The target is 8-oxo-dGTP diphosphatase from Microbacteriaceae, possibly one domain of it: MLEELWEVVDADGAPLGRVTPRSAPEFGPGEYHLVVGTCVIAGDGRILVTRRAPGKSWAGRWEFPAGSALAGESGVLAARRELAEETGIDLPVAGFAPLSRVRESAKLFDLFVVEIDAVREVVPQPGEVDDWAWVDADAVFGASRSVDFALPWLPRLDAVERLVRGRIDCLRG

The starting design is a 65-residue minibinder: MDEEVEVYRAKLRKVLSDDDLRYLLMMSDENLKILRKAIEKRFGVNTYPISIEEFKEVLEQLAKH

Predicted structure:
Amino acid sequence: MLEELWEVVDADGAPLGRVTPRSAPEFGPGEYHLVVGTCVIAGDGRILVTRRAPGKSWAGRWEFPAGSALAGESGVLAARRELAEETGIDLPVAGFAPLSRVRESAKLFDLFVVEIDAVREVVPQPGEVDDWAWVDADAVFGASRSVDFALPWLPRLDAVERLVRGRIDCLRG
Amino acid sequence: MDEEVEVYRAKLRKVLSDDDLRYLLMMSDENLKILRKAIEKRFGVNTYPISIEEFKEVLEQLAKH
Repeated sequence: MLEELWEVVDADGAPLGRVTPRSAPEFGPGEYHLVVGTCVIAGDGRILVTRRAPGKSWAGRWEFPAGSALAGESGVLAARRELAEETGIDLPVAGFAPLSRVRESAKLFDLFVVEIDAVREVVPQPGEVDDWAWVDADAVFGASRSVDFALPWLPRLDAVERLVRGRIDCLRG
Repeated sequence: MDEEVEVYRAKLRKVLSDDDLRYLLMMSDENLKILRKAIEKRFGVNTYPISIEEFKEVLEQLAKH
């Protein structure tokens, strides 16, 4: 069965010279594939979250737009592509800045940030995203945690909270 | 009896889905420790200290029903 191929990388993200199919991925010890996500911050300080569609694991739970990098694809290009595919928001690569890398089981998870002038309408990708919202930082990180994130996101959010809040604080808004 | 562990388990039952439990039970001890801290912070489930082995037992118990 043909499908997307993932590049196998080491713990530092260096290619190991092997690919593995998405449908039946194979990872030995110390082997990972790159998964990326994007924290989109609007000029008023709100952050884009998307809801996982029916049929997916954690269906109905929220996340930042995210997905696996394809074989031969850099992390920042994957972040741009996944954002555009899932939400219709297509932004120049130069605007994406790295925030963190979290090492997970068989995954290196890289989170990027991009800032845009104002909140935008999302065009949700059928079968991947079934809802979206622009929420304040406290809904994501703080005491008013009203957004019910998919479980893997909890350590990812912890890793970037200070950096994201710092960027929002620099906005006048 | 471990009354505090029972309260801890009851709190987790309210916030962990079947998907969450399946994911957690597949984790290495190292990753599970990280996820446990994130869960406790996110849901305000602070309590009596238990070992990672005891935490696994709690998760297994929750996954049965």

The site centers on a helical stretch of the target carrying L151, P152, L154 and P155, with W58, R61, R145, D158 and E161 around it. The binder meets it with its second and third helices. Structures and outcomes here are computed, not measured, so every effect on binding is a model's judgment of a predicted interface. Each round mutates the working design, the best so far, and is compared with it.

What do L24M in helix 2 and R42S in helix 3 do together? The pair underperforms in silico. Methionine rests on the target's L151, as leucine did. Serine keeps arginine's contact with L154 but trades a hydrogen bond to the V147 backbone for one to R145. Its shorter reach may be the cost, though neither mutation is isolated.

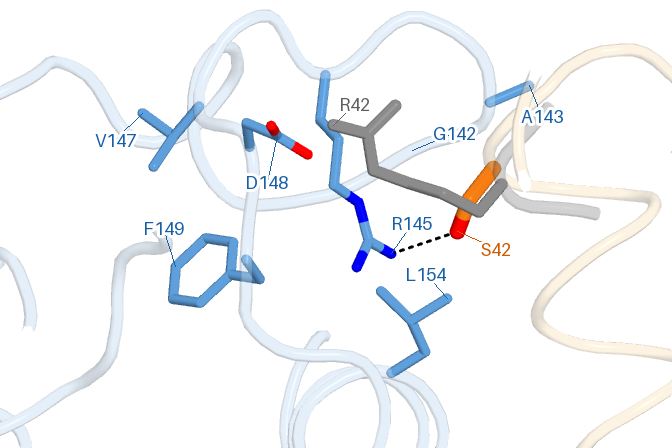
R42S near the target's R145, V147 and L154, with the old side chain gray, the new one orange and target residues blue. Each close-up shows one of several predicted models, with close polar atoms joined by dashes; the text counts only contacts that most of the models share.

How does F43L, in helix 3, fare? Predicted affinity decreases. Leucine sits against the target's L154, which phenylalanine only grazed, while the binder's D20 loses its hydrogen bond to W58. That distant loss may outweigh the closer packing.

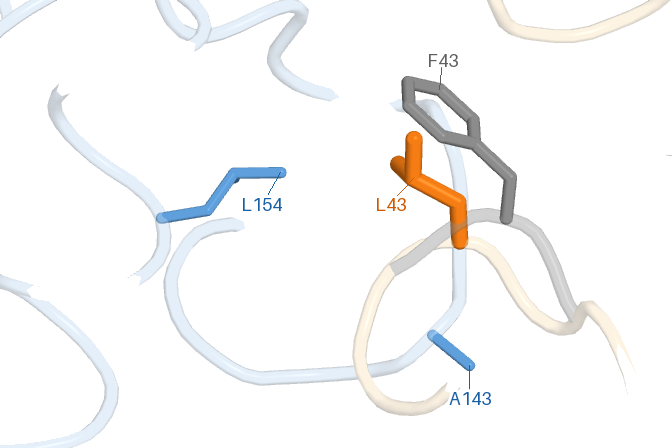
F43L with the target's A143 and L154.

What about the loop mutation S17A with R42G? The calculation strongly disfavors them and finds no reliable binding mode. S17 only brushed the target's W58 and R61, whereas R42 lay against R145 and L154 and bonded to the V147 backbone. Glycine removes that side chain and tends to loosen helices, making it the likelier cause.

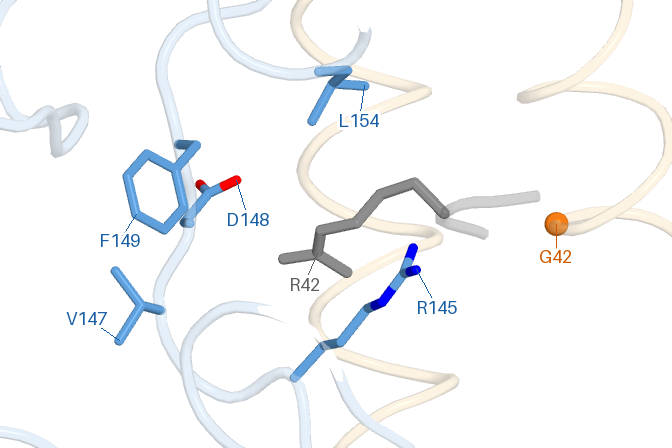
R42G overlaid on the earlier pose, near the target's R145, V147 and L154.

What happens with L35Q in helix 3? It outperforms in silico and is carried forward. Leucine packed on the target's P155. Glutamine keeps that contact, extends to L151 and hydrogen-bonds to its backbone, while the binder's F43 settles against R145 and L154. A longer, unbranched side chain seems to fit this spot better.

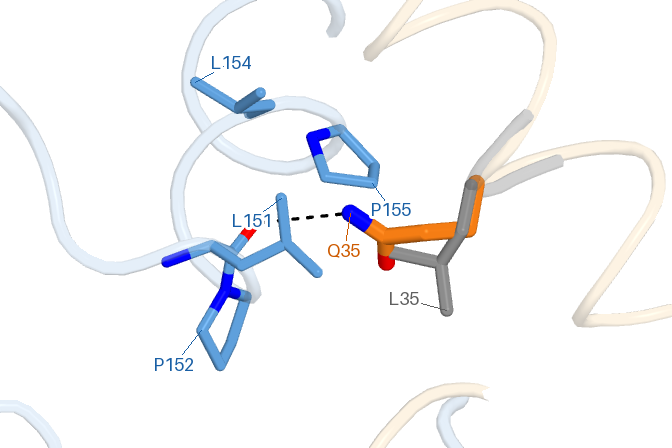
L35Q with the target's L151, P152, L154 and P155.

How do S28N, in the loop before helix 3, and N31Y, within that helix, compare? The calculation favors the pair, and both join the working design. S28 had no lasting contact, and N31 only skimmed the target's R103 to S105. Now N28 lies against S105 with a backbone hydrogen bond, and Y31 covers E104 and P155, proline being a good partner for an aromatic ring. The binder's M27 also reaches S105, though K41 loses its salt bridge to E161 and F43 eases off L154. The wider footprint plausibly explains the gain, which belongs to the pair.

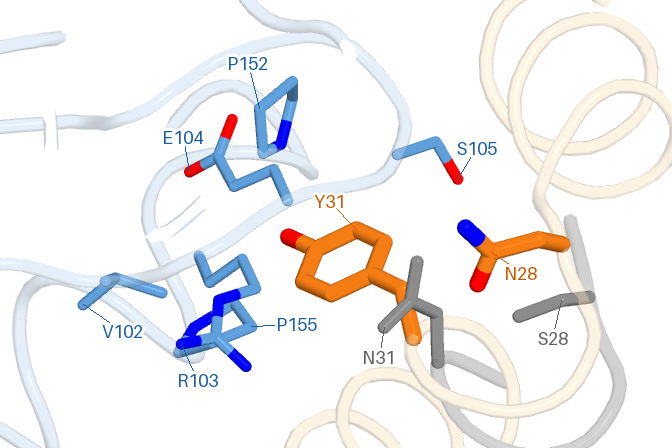
N31Y and S28N with the target's V102 to S105, P152 and P155.

What comes of combining S17N, Y23I, R42E and F43L? Predicted affinity decreases sharply, with no dependable placement of the binder. Y23 had packed on the target's W58 and P152, and R42 was by now bonding to the backbone of V140, G142 and V147. Isoleucine lacks the ring, and glutamate cannot donate those bonds. S17 and F43 had only glancing contacts, but the blame cannot be divided.

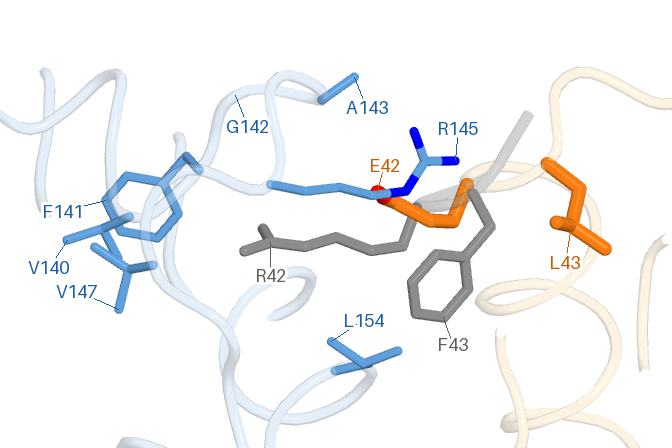
R42E and F43L overlaid on the earlier pose, near the target's V140, G142, V147 and L154.

And the helix 3 neighbors K41L and R42H? They underperform badly in silico, leaving the complex uncertain. Leucine cannot replace lysine's salt bridge to the target's D158. Histidine, shorter than arginine and mostly neutral, probably cannot span the same backbone oxygens. Either loss could matter.

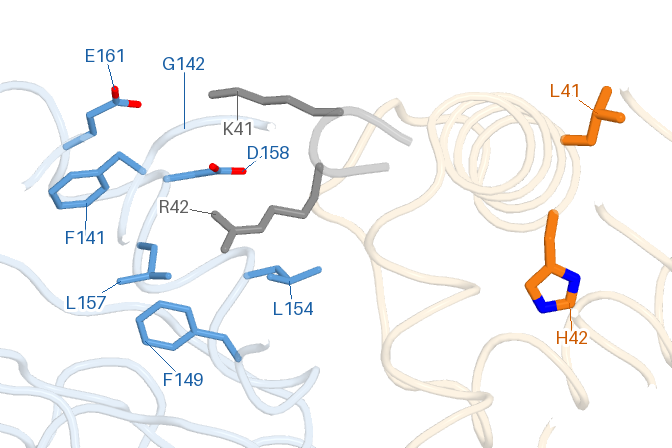
R42H and K41L overlaid on the earlier pose, near the target's G142, L154, D158 and E161.

What do I39R and F43W bring to helix 3? The pair is heavily disfavored by the calculation, and no convincing pose emerges. I39 packed on the target's L151, so arginine puts a charge into a nonpolar contact. Tryptophan adds bulk where F43 just reached L154. Both are possible explanations.

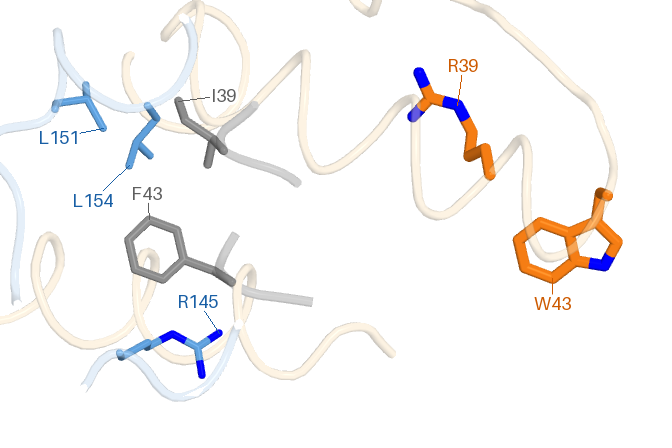
F43W and I39R overlaid on the earlier pose, near the target's R145, L151 and L154.

How does F43Y do? Predicted affinity is about level, and the mutation is not kept. Tyrosine grazes the target's R145 and D148 as well as L154, and the binder's K41 regains its salt bridge to E161. The added hydroxyl finds no steady partner in this model.

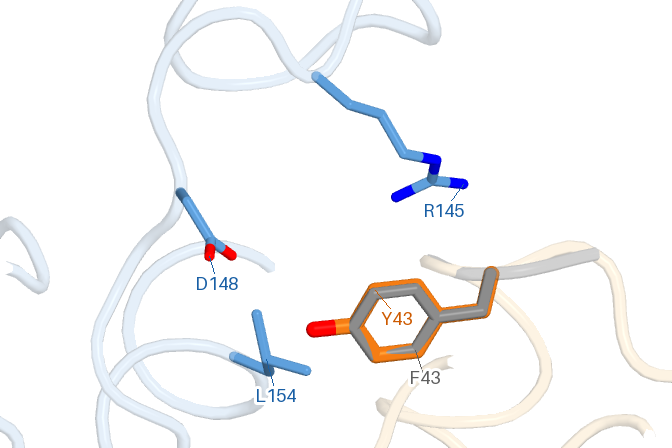
F43Y with the target's R145, D148 and L154.

What follows from Y23K in helix 2 with A38F in helix 3? The variant greatly underperforms in silico and has no trustworthy pose. Lysine gives up the ring that lay on the target's W58 and P152. Alanine fitted close against L154 and P155, where phenylalanine may simply lack room. The two effects cannot be separated.

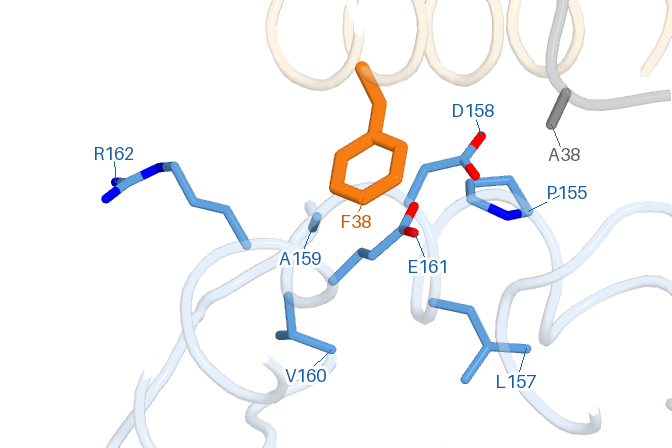
A38F overlaid on the earlier pose, near the target's P155, D158 and E161.

Does L21V, in helix 2, change anything? The calculation is essentially indifferent, so leucine stays. Neither side chain holds a contact with the target. The binder's Y23 picks up L151 and its E30 pairs with R103, without a net benefit.

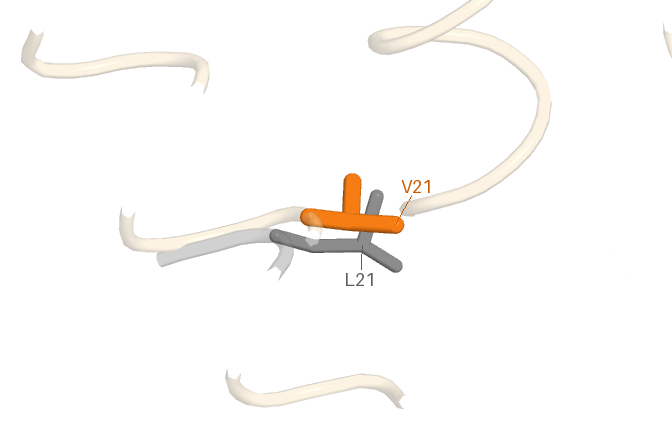
L21V, with no target residue close enough to be drawn.

What does R42L do on its own? Predicted affinity decreases steeply. Leucine still packs on the target's L154, but the hydrogen bonds to the backbone of V140, G142 and V147 disappear, and the binder's N28 stops packing on S105. This isolates position 42 and suggests that arginine's value lies in its polar tip, which a purely hydrophobic side chain cannot imitate.

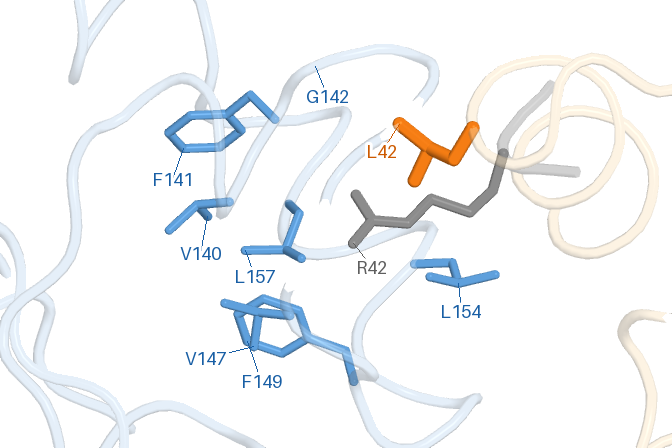
R42L with the target's V140, G142, V147 and L154.

How are D19Q in helix 2 and Q35D in helix 3 received? The calculation disfavors them by a wide margin and cannot place the binder with confidence. D19 lay on the target's W58 and bonded to its backbone, and glutamine removes its charge. Aspartate at 35 brings a short, charged group to the nonpolar L151 and P155, where Q35 packed. Either could be responsible.

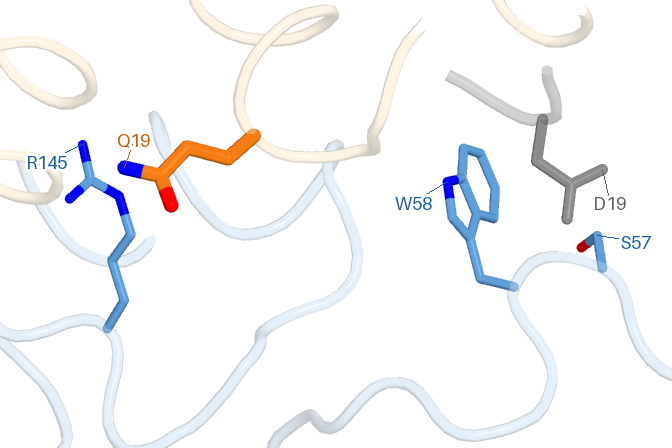
D19Q overlaid on the earlier pose, near the target's S57, W58 and R145.

What about Q35M? It performs much the same in silico, and glutamine remains. Both side chains pack on the target's L151 and P155. The binder's Y31 gains V102 while M27 loses S105. Since methionine has no amide, length and shape probably matter more here than hydrogen bonding.

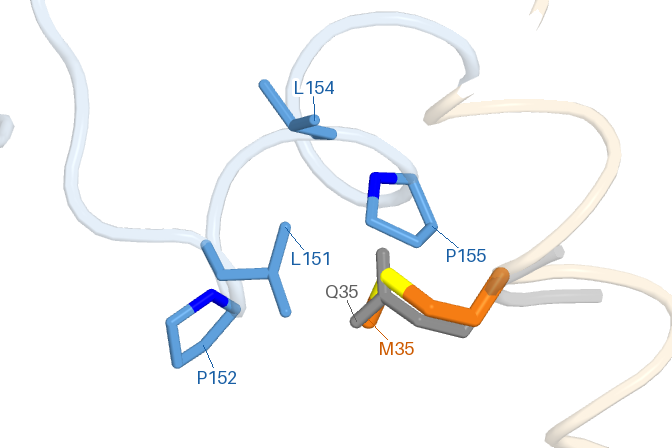
Q35M with the target's L151, P152, L154 and P155.

What happens with D19I and D20A in helix 2? Predicted affinity decreases greatly, and no credible complex results. Both aspartates hydrogen-bonded to the target's W58, and D20 also formed a salt bridge with R61 and touched L151. Nonpolar side chains cannot supply those polar links, so the pair probably strips away an anchor.

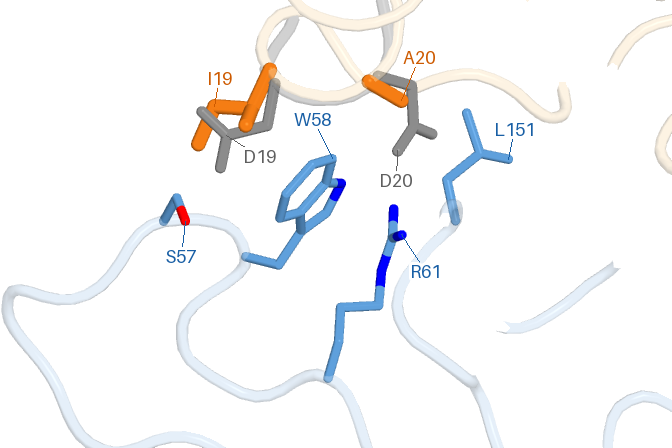
D19I and D20A overlaid on the earlier pose, near the target's S57, W58, R61 and L151.

How do E4D, D19E, M27L and F43Y fare together? They outperform in silico and all enter the working design. Position 4, in helix 1, stays clear of the target. The longer E19 keeps the W58 contacts and adds S57, while L27 has less contact with S105 than methionine did. Y43 now hydrogen-bonds to R145 and packs on R145, L151 and L154. Elsewhere, the binder's V15 makes a backbone hydrogen bond to R145, Y23 reaches L151, and K41 recovers E161. F43Y alone made little difference, so the gain appears to depend on its companions, and no single mutation can claim it.

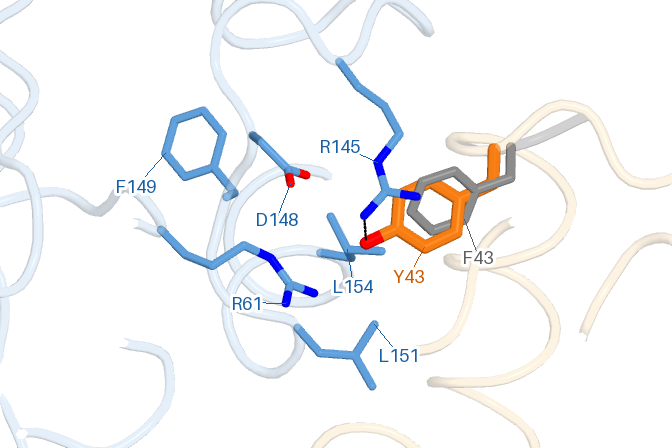
F43Y with the target's R145, D148, L151 and L154.

What do E19D and L24Q do to helix 2? The calculation strongly disfavors the pair, and the binding mode becomes uncertain. E19 touched the target's S57 and W58, and L24 packed on L151. Aspartate served at 19 in earlier designs, so suspicion falls on the polar glutamine in a hydrophobic contact, though it is not tested alone.

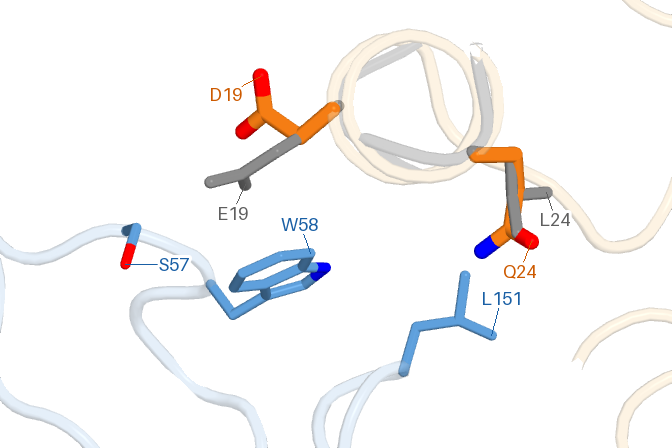
E19D and L24Q overlaid on the earlier pose, near the target's S57, W58 and L151.

And the loop mutations L27I and N28H? They underperform markedly in silico, with no firm pose. L27 only brushed the target's S105, but N28 nestled against it and hydrogen-bonded through both backbone and side chain. A histidine ring may not fit that geometry, or the branched isoleucine may reshape the loop.

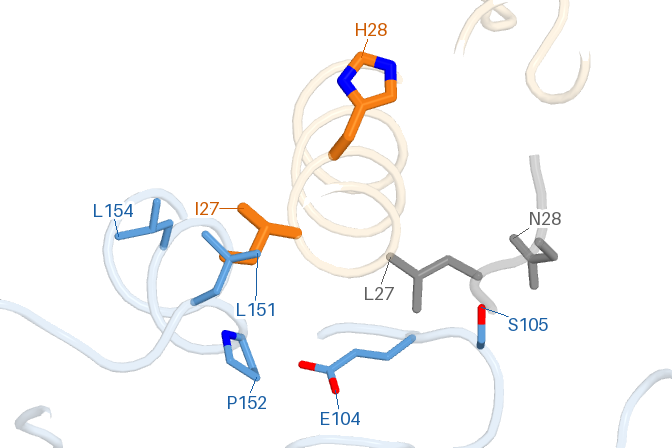
N28H and L27I overlaid on the earlier pose, near the target's E104 and S105.

What results from D20P, N28S, Y31D and Y43R? Predicted affinity decreases drastically, and the binder has no reliable placement. Proline removes the carboxylate that held the target's W58 and R61 and may bend helix 2. Serine shortens the reach to S105, aspartate replaces the ring on E104 and P155 with a charge, and arginine faces the like-charged R145. Any of these could contribute.

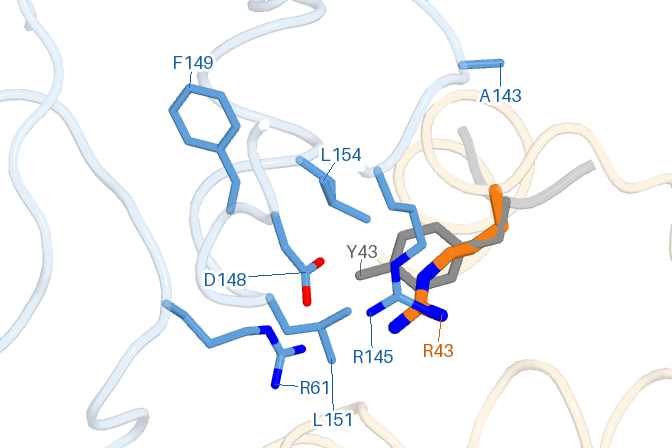
Y43R overlaid on the earlier pose, near the target's R145, L151 and L154.

The best design overall carries E4D, D19E, M27L, S28N, N31Y, L35Q and F43Y. It far outperforms the start in silico, with a confidently predicted interface: MDEDVEVYRAKLRKVLSDEDLRYLLMLNDEYLKIQRKAIEKRYGVNTYPISIEEFKEVLEQLAKH

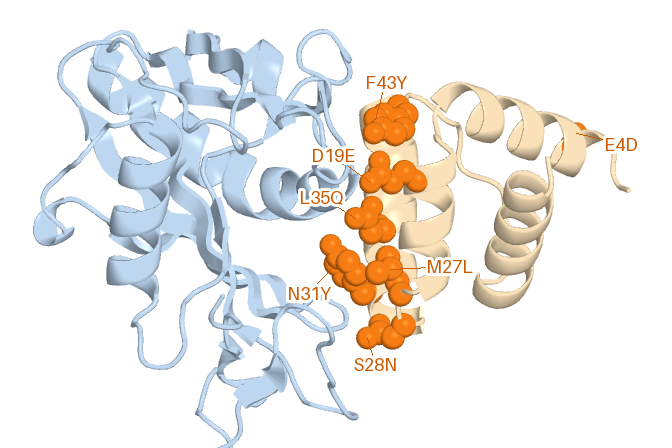
The final complex, with the target pale blue, the binder pale orange and side chains that differ from the start as orange spheres.

The predictions favor a binder that covers the target's L151, P152, L154 and P155 with close packing. That means aromatic rings at binder positions 23 and 31, hydrophobic side chains at 24, 34 and 39, a small one at 38, and a long, uncharged glutamine or methionine at 35. Tyrosine at 43 engages R145 in the best combination.

Around that core, the predictions favor polar anchors: acidic residues at 19 and 20 for the target's W58 and R61, asparagine at 28 for S105, lysine at 41 for D158 and E161, and arginine at 42 for the backbone around V140. Replacing R42 with leucine and shrinking F43 to leucine are each disfavored in isolation. On the less certain evidence of combined mutations, the calculation also argues against charges in the hydrophobic core, bulk at 38, and removal of the acidic pair.